# Design review: a nanobody against a Chloroflexus PemK family protein

The target is a PemK family protein from Chloroflexus.

Target sequence: MSTSKSPRRGEIWQADLGDQTSGLVLIVSTDAFEHLPIRLVARLRPWEDRFAGMVWLQRLEGTWPTRLGKPHAVDLLQLHSIEVHRLRTMVGRAPAIRMDEIAAAIALVVDYNPAG

Starting nanobody, numbered sequentially along the chain: AVQLQASGGGFVQPGGSLRLSCAASGFTSDDYIVGWFRQAPGKEREFVSAIWWDDDDPYYADSVKGRFTISRDNSKNTVYLQMNSLRAEDTATYYCAATRDDRAASPEAYDYWGQGTQVTVSS

Structure prediction before any mutation:
């Protein structure tokens, strides 16, 4: 069981999003910034079949290690800066290969087109 | 290169205990999952348990919950499987493996495999 006190990239948290709103978020910012009191997160929503093929909606399975219970979409049009104290309860963790794919999808969402 | 080596198998009576060790090296990052699988003669490889290499977050197949405990020792680069209350149906060759994939209960998701260690539970 994890007792991590510093939220890390790939972790899934139940978070206080402000304005009486709470929800699931995935930390997408690099752990190189883990000493900072802020994280970049993407909102999660339950998966729907119509999301297939939408690059900004990246799929996570619901089973361990995510512990989401059912598949979810990582919504890359819902990227937010969030203070660490608003990350209330760690739920699970996305596998490394999904995080690689999510990072690549973020690059597409922000129109990064490297020459290489 | 990633290398895994399972050890600690043996013969034990029903109700007995064994601890398996998986020595691992060569990981290119800390975010691997290490899993235990087993294979009885004539059967497919079956998921037993998994744990994050860099975090104490374990997961168990239903058939072993409450009897088996997976753990890590960072100082020895080793993952352990403590097997208690052993039954005849636990008899198998046990393998450890590593992956970065989200299908941690599927052997197809694992990229690196150690040689197996035999566990035999017999009266």
């Amino acid at each position: 069981m994890s007792t991590s006190k510093s939220p890390r990239r790939g972790e899934i948290w139940q978070a206080d999003l402000g304005d009486q709103t709470s929800g699931l978020v995935l930390i997408v910012s690099t752990d190189a910034f883990e000493h900072l009191p802020i994280r970049l997160v993407a909102r999660l929503r339950p998966w729907e079949d119509r999301f297939a093929g939408m690059v900004w909606l990246q799929r996570l399975e619901g089973t361990w290690p995510t512990r989401l219970g059912k598949p979810h979409a990582v919504d890359l049009l819902q990227l937010h800066s969030i203070e660490v104290h608003r990350l209330r309860t760690m739920v699970g963790r996305a596998p490394a290969i999904r995080m690689d794919e999510i990072a690549a999808a973020i690059a597409l969402v922000v129109d990064y087109n490297p020459a290489g | 290169a990633v290398q895994l080596q399972a050890s600690g198998g043996g013969f034990v009576q029903p109700g007995g205990s064994l601890r398996l060790s998986c020595a691992a090296s060569g990981f290119t990052s800390d975010d691997y999952i290490v899993g235990w699988f087993r294979q009885a003669p004539g059967k497919e490889r079956e998921f037993v348990s998994a744990i994050w290499w860099d975090d104490d977050d374990p997961y168990y197949a239903d058939s072993v919950k409450g009897r088996f405990t997976i753990s890590r020792d960072n100082s020895k680069n080793t993952v352990y499987l403590q097997m208690n209350s052993l039954r005849a149906e636990d008899t198998a060759t046990y393998y450890c493996a590593a992956t970065r994939d989200d299908r941690a209960a599927s052997p197809e998701a694992y990229d690196y495999w150690g040689q197996g260690t035999q566990v035999t539970v017999s009266s």

All structures and effects on binding described here are computed predictions, not measurements.

## 1. Asp102→Tyr

Binder Asp102, in CDR3, rests against target Pro95 and forms a salt bridge with target Arg98, although the like-charged target Glu61 is nearby. The change is predicted to hurt binding severely.

No reliable binding pose emerges, and the starting design remains the parent. Losing the salt bridge and accommodating a bulky ring probably cost more than any relief from charge repulsion.

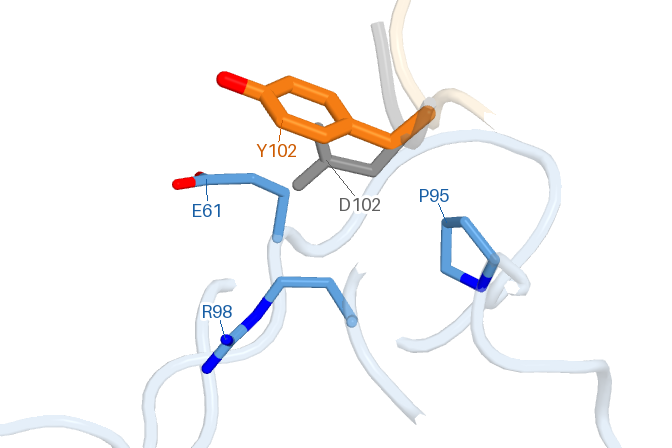
Asp102→Tyr, with the old side chain in gray, the new one in orange, and target Glu61, Pro95 and Arg98 in blue. Only one of the repeated predictions is pictured each time, with dashes for its possible hydrogen bonds; a bond that most other predictions lack is treated as absent in the text.

## 2. Pro58→Ser

Binder Pro58, in CDR2, makes a backbone hydrogen bond to target Arg67. With this replacement, predicted affinity rises.

Ser58 makes the same bond, so the contacts do not explain the gain. A backbone freed from the proline ring may settle more comfortably. This variant becomes the parent.

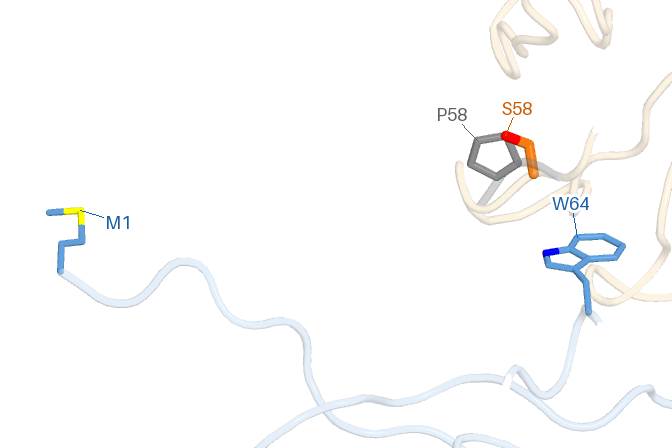
Pro58→Ser, shown with target Met1 and Trp64.

## 3. Trp52→Tyr

Binder Trp52, in CDR2, lies against target Trp64, Pro65 and Arg93. Swapping in tyrosine is expected to leave a weaker binder, so the parent stays.

Tyr52 touches the same residues and adds a hydrogen bond to target Arg93. Among other shifts, binder Asp55 moves its salt bridge from target Lys5 to Arg93. The new bond apparently cannot make up for the broader surface of tryptophan's indole ring.

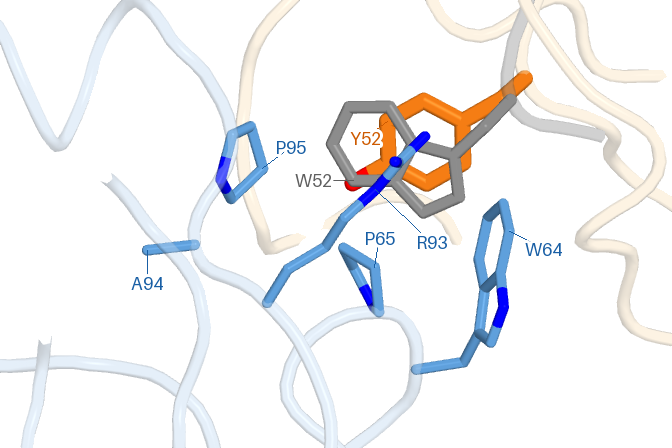
Trp52→Tyr, shown with target Trp64, Pro65, Arg93, Ala94 and Pro95.

## 4. Trp52→Phe

Phenylalanine offers a single nonpolar ring where binder Trp52 meets target Trp64, Pro65 and Arg93. The variant behaves in the prediction as a badly compromised binder.

It has no dependable pose and is dropped. Aromatic character alone seems insufficient, which suggests that the size and shape of the indole matter.

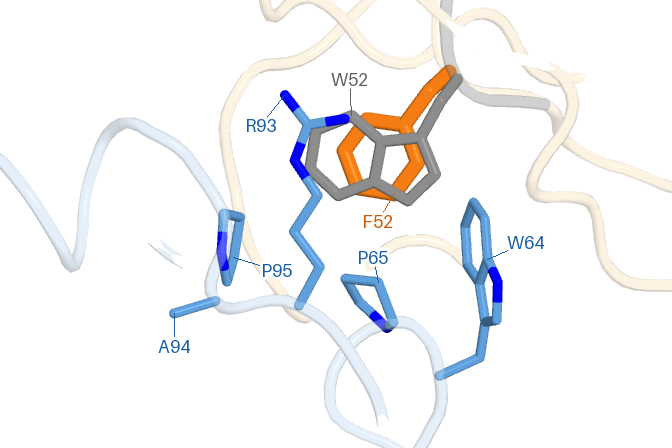
Trp52→Phe, shown with target Trp64, Pro65, Arg93, Ala94 and Pro95.

## 5. Asp101→Val

Binder Asp101, in CDR3, sits against the hydrophobic target Ile97. The predicted interface with valine is worse than the parent's, and aspartate stays.

Val101 still touches target Ile97, so the contacts offer no clear cause. Aspartate may better support the loop's shape or complement the positive charge of nearby target Arg98.

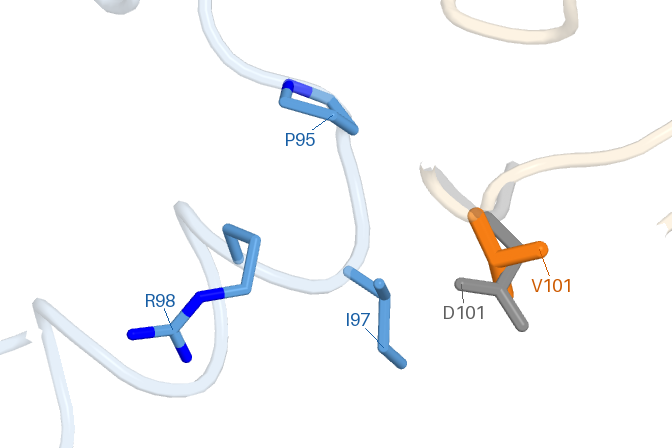
Asp101→Val, shown with target Pro95, Ile97 and Arg98.

## 6. Asp30→Asn + Arg103→Lys + Glu108→Ser

Binder Asp30 is in CDR1, while Arg103 and Glu108 are in CDR3, and none touches the target consistently. Together, the changes are predicted to help binding.

The new residues also lack lasting contacts. Elsewhere, binder Asp101 gains a salt bridge with target Arg98, and binder Asp55 loses one with target Lys5. The benefit may be indirect and cannot be assigned to any single replacement. All three join Ser58 in the new parent.

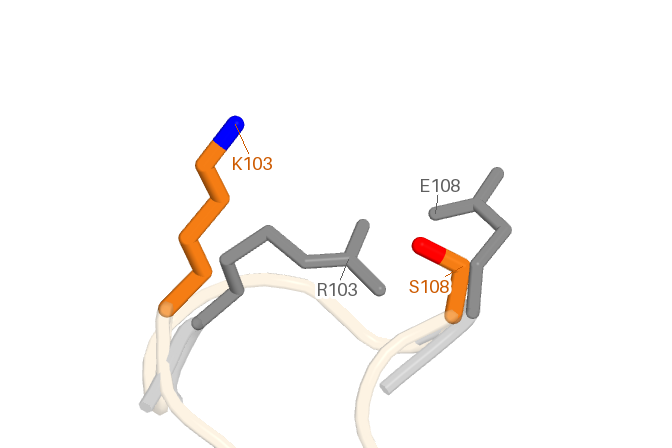
Arg103→Lys + Glu108→Ser, with no target residue near enough to draw.

## 7. Trp52→Tyr

This replacement recurs in the updated parent, where binder Trp52 contacts target Trp64, Pro65, Arg93 and Ala94. Computed affinity falls sharply.

This time tyrosine yields no credible pose, and tryptophan stays. The smaller ring probably covers this patch less well, with a penalty that seems to depend on the rest of the binder.

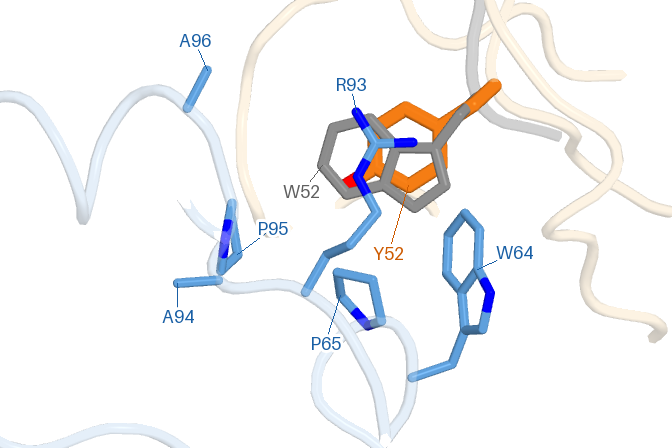
Trp52→Tyr, shown with target Trp64, Pro65 and Arg93 through Ala96.

## 8. Asp31→Arg + Asp57→Arg + Arg100→Ser

Binder Asp31 (CDR1) touches target Ala96, and binder Asp57 (CDR2) hydrogen-bonds to target Trp64 and pairs with target Arg67. Binder Arg100 (CDR3) meets the target through packing at Ala96, a backbone-to-backbone hydrogen bond at Ile97 and a salt bridge at Asp100. Swapping in all three replacements is expected to leave a far weaker binder.

The variant cannot be placed reliably and is dropped. Plausibly, it suffers from removing salt bridges and setting a positive charge opposite target Arg67, but the individual effects cannot be separated.

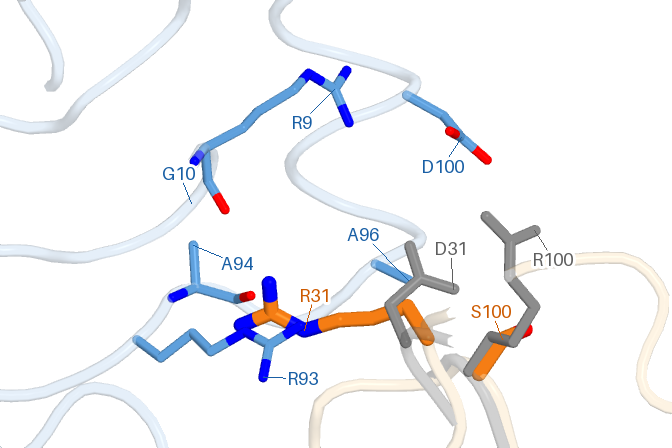
Asp31→Arg + Arg100→Ser, overlaid on the parent's pose, with target Arg9, Gly10, Arg93, Ala94, Ala96 and Asp100.

## 9. Asp54→Tyr

Binder Asp54, in CDR2, forms salt bridges with target Arg8 and Arg93. The variant is modelled as a much poorer binder and is not kept.

Tyr54 finds no stable partner. Binder Asp55 picks up target Arg93 and CDR2 gains some packing, but CDR3 loses contacts with target Ala96, Ile97 and Arg98. A carboxylate beside these arginines probably anchors the binder in a way that a neutral ring cannot.

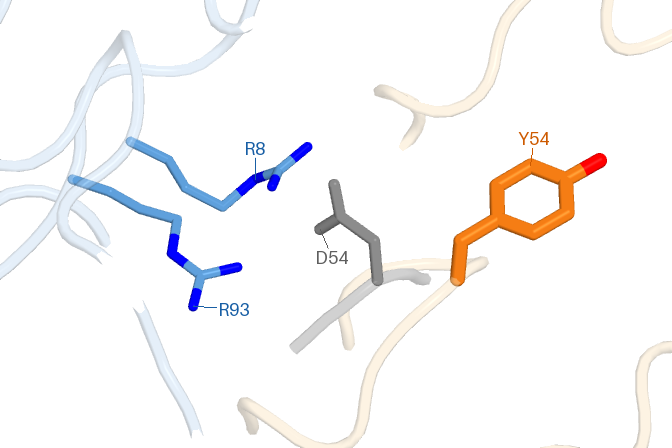
Asp54→Tyr, shown with target Arg8 and Arg93.

## 10. Trp52→Val

A small, branched side chain replaces the binder indole that spans target Trp64, Pro65, Arg93 and Ala94. The computed interface is far worse than the parent's.

No convincing pose is found, and the parent stands. Valine is hydrophobic but presumably too short to reach across this surface.

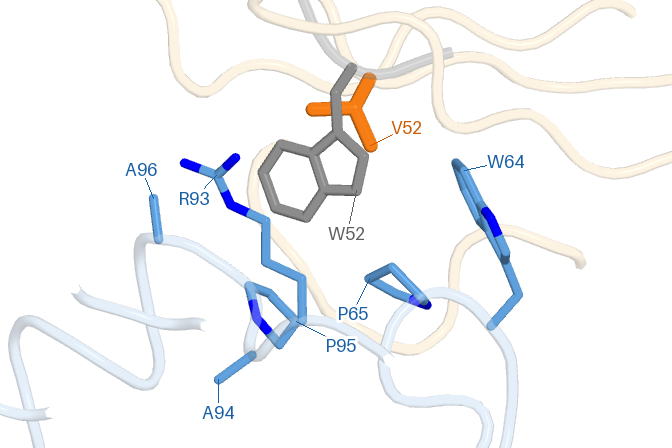
Trp52→Val, shown with target Trp64, Pro65 and Arg93 through Ala96.

## 11. Asp57→Glu

Binder Asp57 has a hydrogen bond to target Trp64 and a salt bridge to target Arg67. Glutamate carries the same charge on a longer side chain. The change is predicted to hurt binding.

Glu57 keeps both interactions and adds packing against target Trp64, so lost contacts are not the explanation. The longer chain may be harder to hold in a favorable geometry. Aspartate stays.

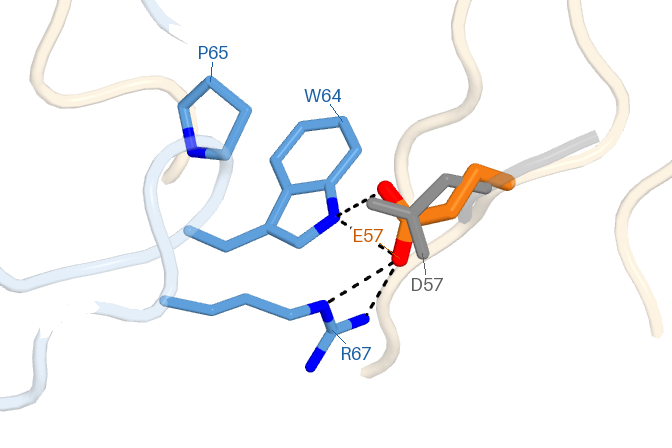
Asp57→Glu, shown with target Trp64, Pro65 and Arg67.

## 12. Trp52→Ile

Isoleucine brings a little more bulk than valine to the place where binder Trp52 meets target Trp64, Pro65, Arg93 and Ala94. With this replacement, predicted affinity drops steeply.

There is no trustworthy pose, and the parent is unchanged. Taken with tyrosine, phenylalanine and valine, this points to a need for a large, flat ring system.

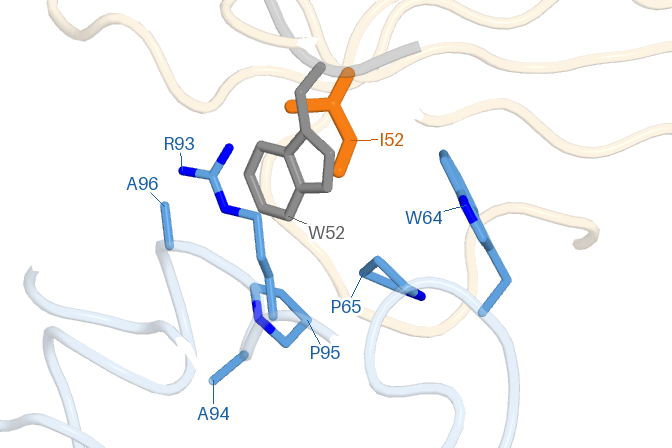
Trp52→Ile, shown with target Trp64, Pro65 and Arg93 through Ala96.

## 13. Asp31→Arg + Ile33→Leu + Ile51→Leu

In the binder's CDR1, Asp31 touches target Ala96 and Ile33 lies against target Trp64 and Pro65. Binder Ile51, in CDR2, only grazes target Trp64. Swapping in this set is expected to leave a much weaker binder.

The variant has no well-defined pose and is dropped. Altered branching could disturb the fit around target Trp64, or arginine could suit this basic surface poorly. Arg31 also appears in variant 8, but neither variant isolates it.

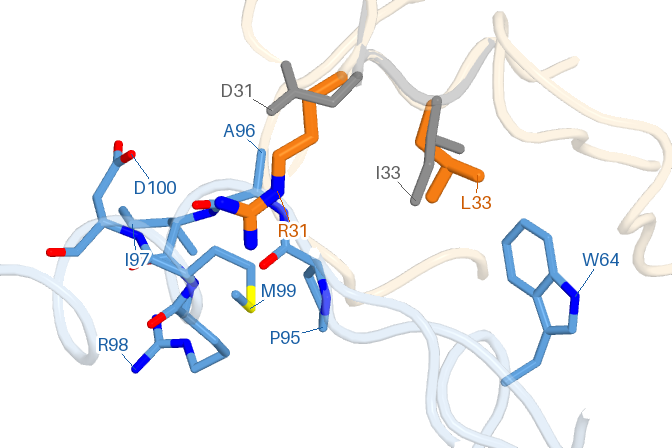
Asp31→Arg + Ile33→Leu, overlaid on the parent's pose, with target Trp64 and Pro95 through Asp100.

## 14. Ala105→Asp

Binder Ala105, in CDR3, has no persistent contact with the target. The variant behaves in the prediction as an improved binder and becomes the parent.

Asp105 has no persistent contact either, leaving the gain without a direct explanation. Extra negative charge may complement the arginine-rich site from a distance, or it may influence the loop's shape.

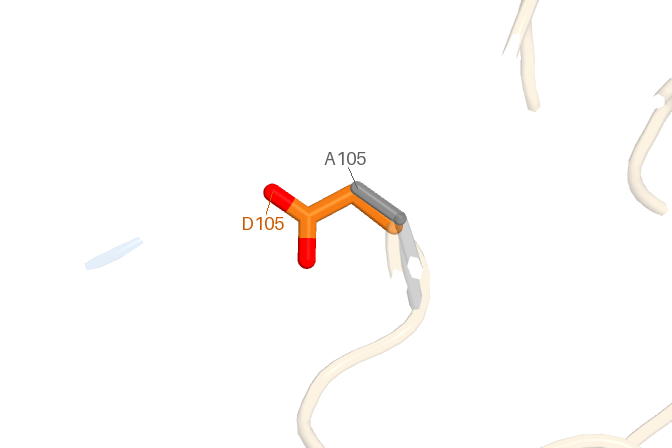
Ala105→Asp, with no target residue near enough to draw.

## 15. Asp57→Tyr

A neutral ring replaces the binder carboxylate that engages target Trp64 and Arg67. The modelled interface is worse than the parent's, so aspartate stays.

Tyr57 hydrogen-bonds to target Trp64 and the backbone of target Pro65, and lies against both, along with target Arg67, Gly92 and Arg93. However, target Arg67 loses the salt bridge and its hydrogen bond with the binder's Ser58 backbone. Binder Asp55 gains a bridge to target Arg93 but approaches the like-charged target Glu11. As with glutamate, extra packing seems a poor substitute for a short, well-placed acid.

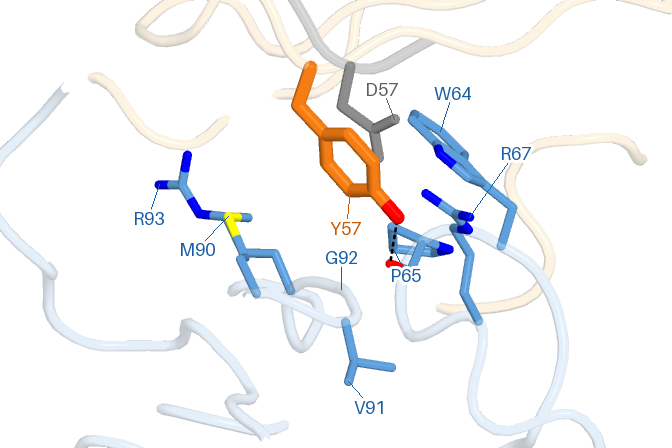
Asp57→Tyr, shown with target Trp64, Pro65, Arg67 and Met90 through Arg93.

## 16. Asp31→Ala + Asp54→Lys + Ser58→Ile

Binder Asp31 touches target Ala96, binder Asp54 pairs with target Arg8 and Arg93, and binder Ser58 makes a backbone hydrogen bond to target Arg67. The combined change is predicted to hurt binding greatly.

No reliable pose results, and the parent is retained. Reversing the charge at position 54 is a plausible cause, consistent with variant 9, although the other replacements may contribute.

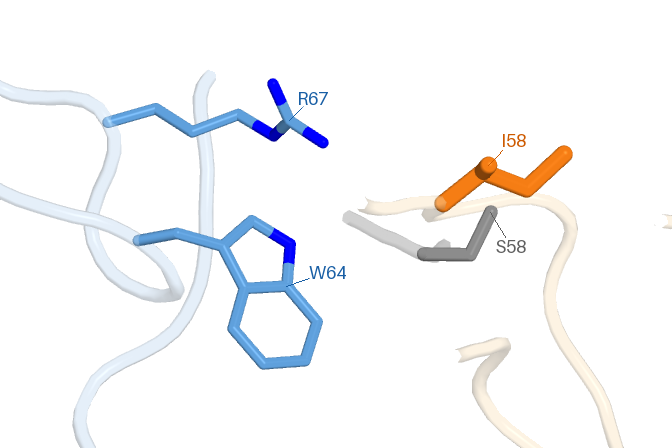
Ser58→Ile, shown with target Trp64 and Arg67.

## The resulting design

The best design overall is variant 14, which carries Asp30→Asn + Pro58→Ser + Arg103→Lys + Ala105→Asp + Glu108→Ser. It is predicted to bind far better than the starting nanobody, with moderate confidence in the modelled interface.

Final sequence: AVQLQASGGGFVQPGGSLRLSCAASGFTSNDYIVGWFRQAPGKEREFVSAIWWDDDDSYYADSVKGRFTISRDNSKNTVYLQMNSLRAEDTATYYCAATRDDKADSPSAYDYWGQGTQVTVSS

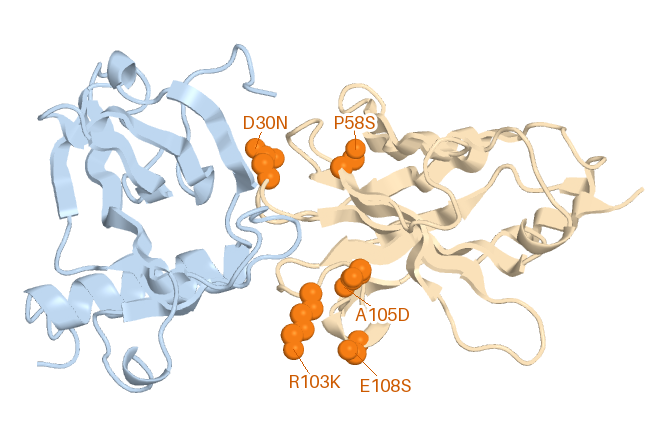
The whole final complex, with the target in pale blue, the binder in pale orange and side chains that differ from the start as orange spheres.

## What this target wants from a binder

The predictions favor a hydrophobic center around target Trp64 and Pro65, supplied by binder Ile33, Ala50, Trp52, Tyr59 and Ala104. Position 52 appears to need tryptophan, since every smaller aromatic or aliphatic residue tried lowers predicted binding.

Around that center, they favor short acids facing the target's arginines: binder Asp54 for Arg8 and Arg93, Asp57 for Arg67, and Asp102 for Arg98. Aspartate is also preferred to valine at binder position 101, and serine to proline at 58. Binder Arg100 supplies backbone hydrogen bonds to target Ala96 and Ile97 and a salt bridge to target Asp100, although it is never tested alone.

The predictions argue against trading the salt-bridging aspartates for tyrosine, against lengthening Asp57 and, less certainly, against positive charges at binder positions 54 and 57. More contacts do not ensure a better predicted interface. The favored replacements leave the central side chains intact and fall at positions that meet the target through the backbone or have no lasting contact with it.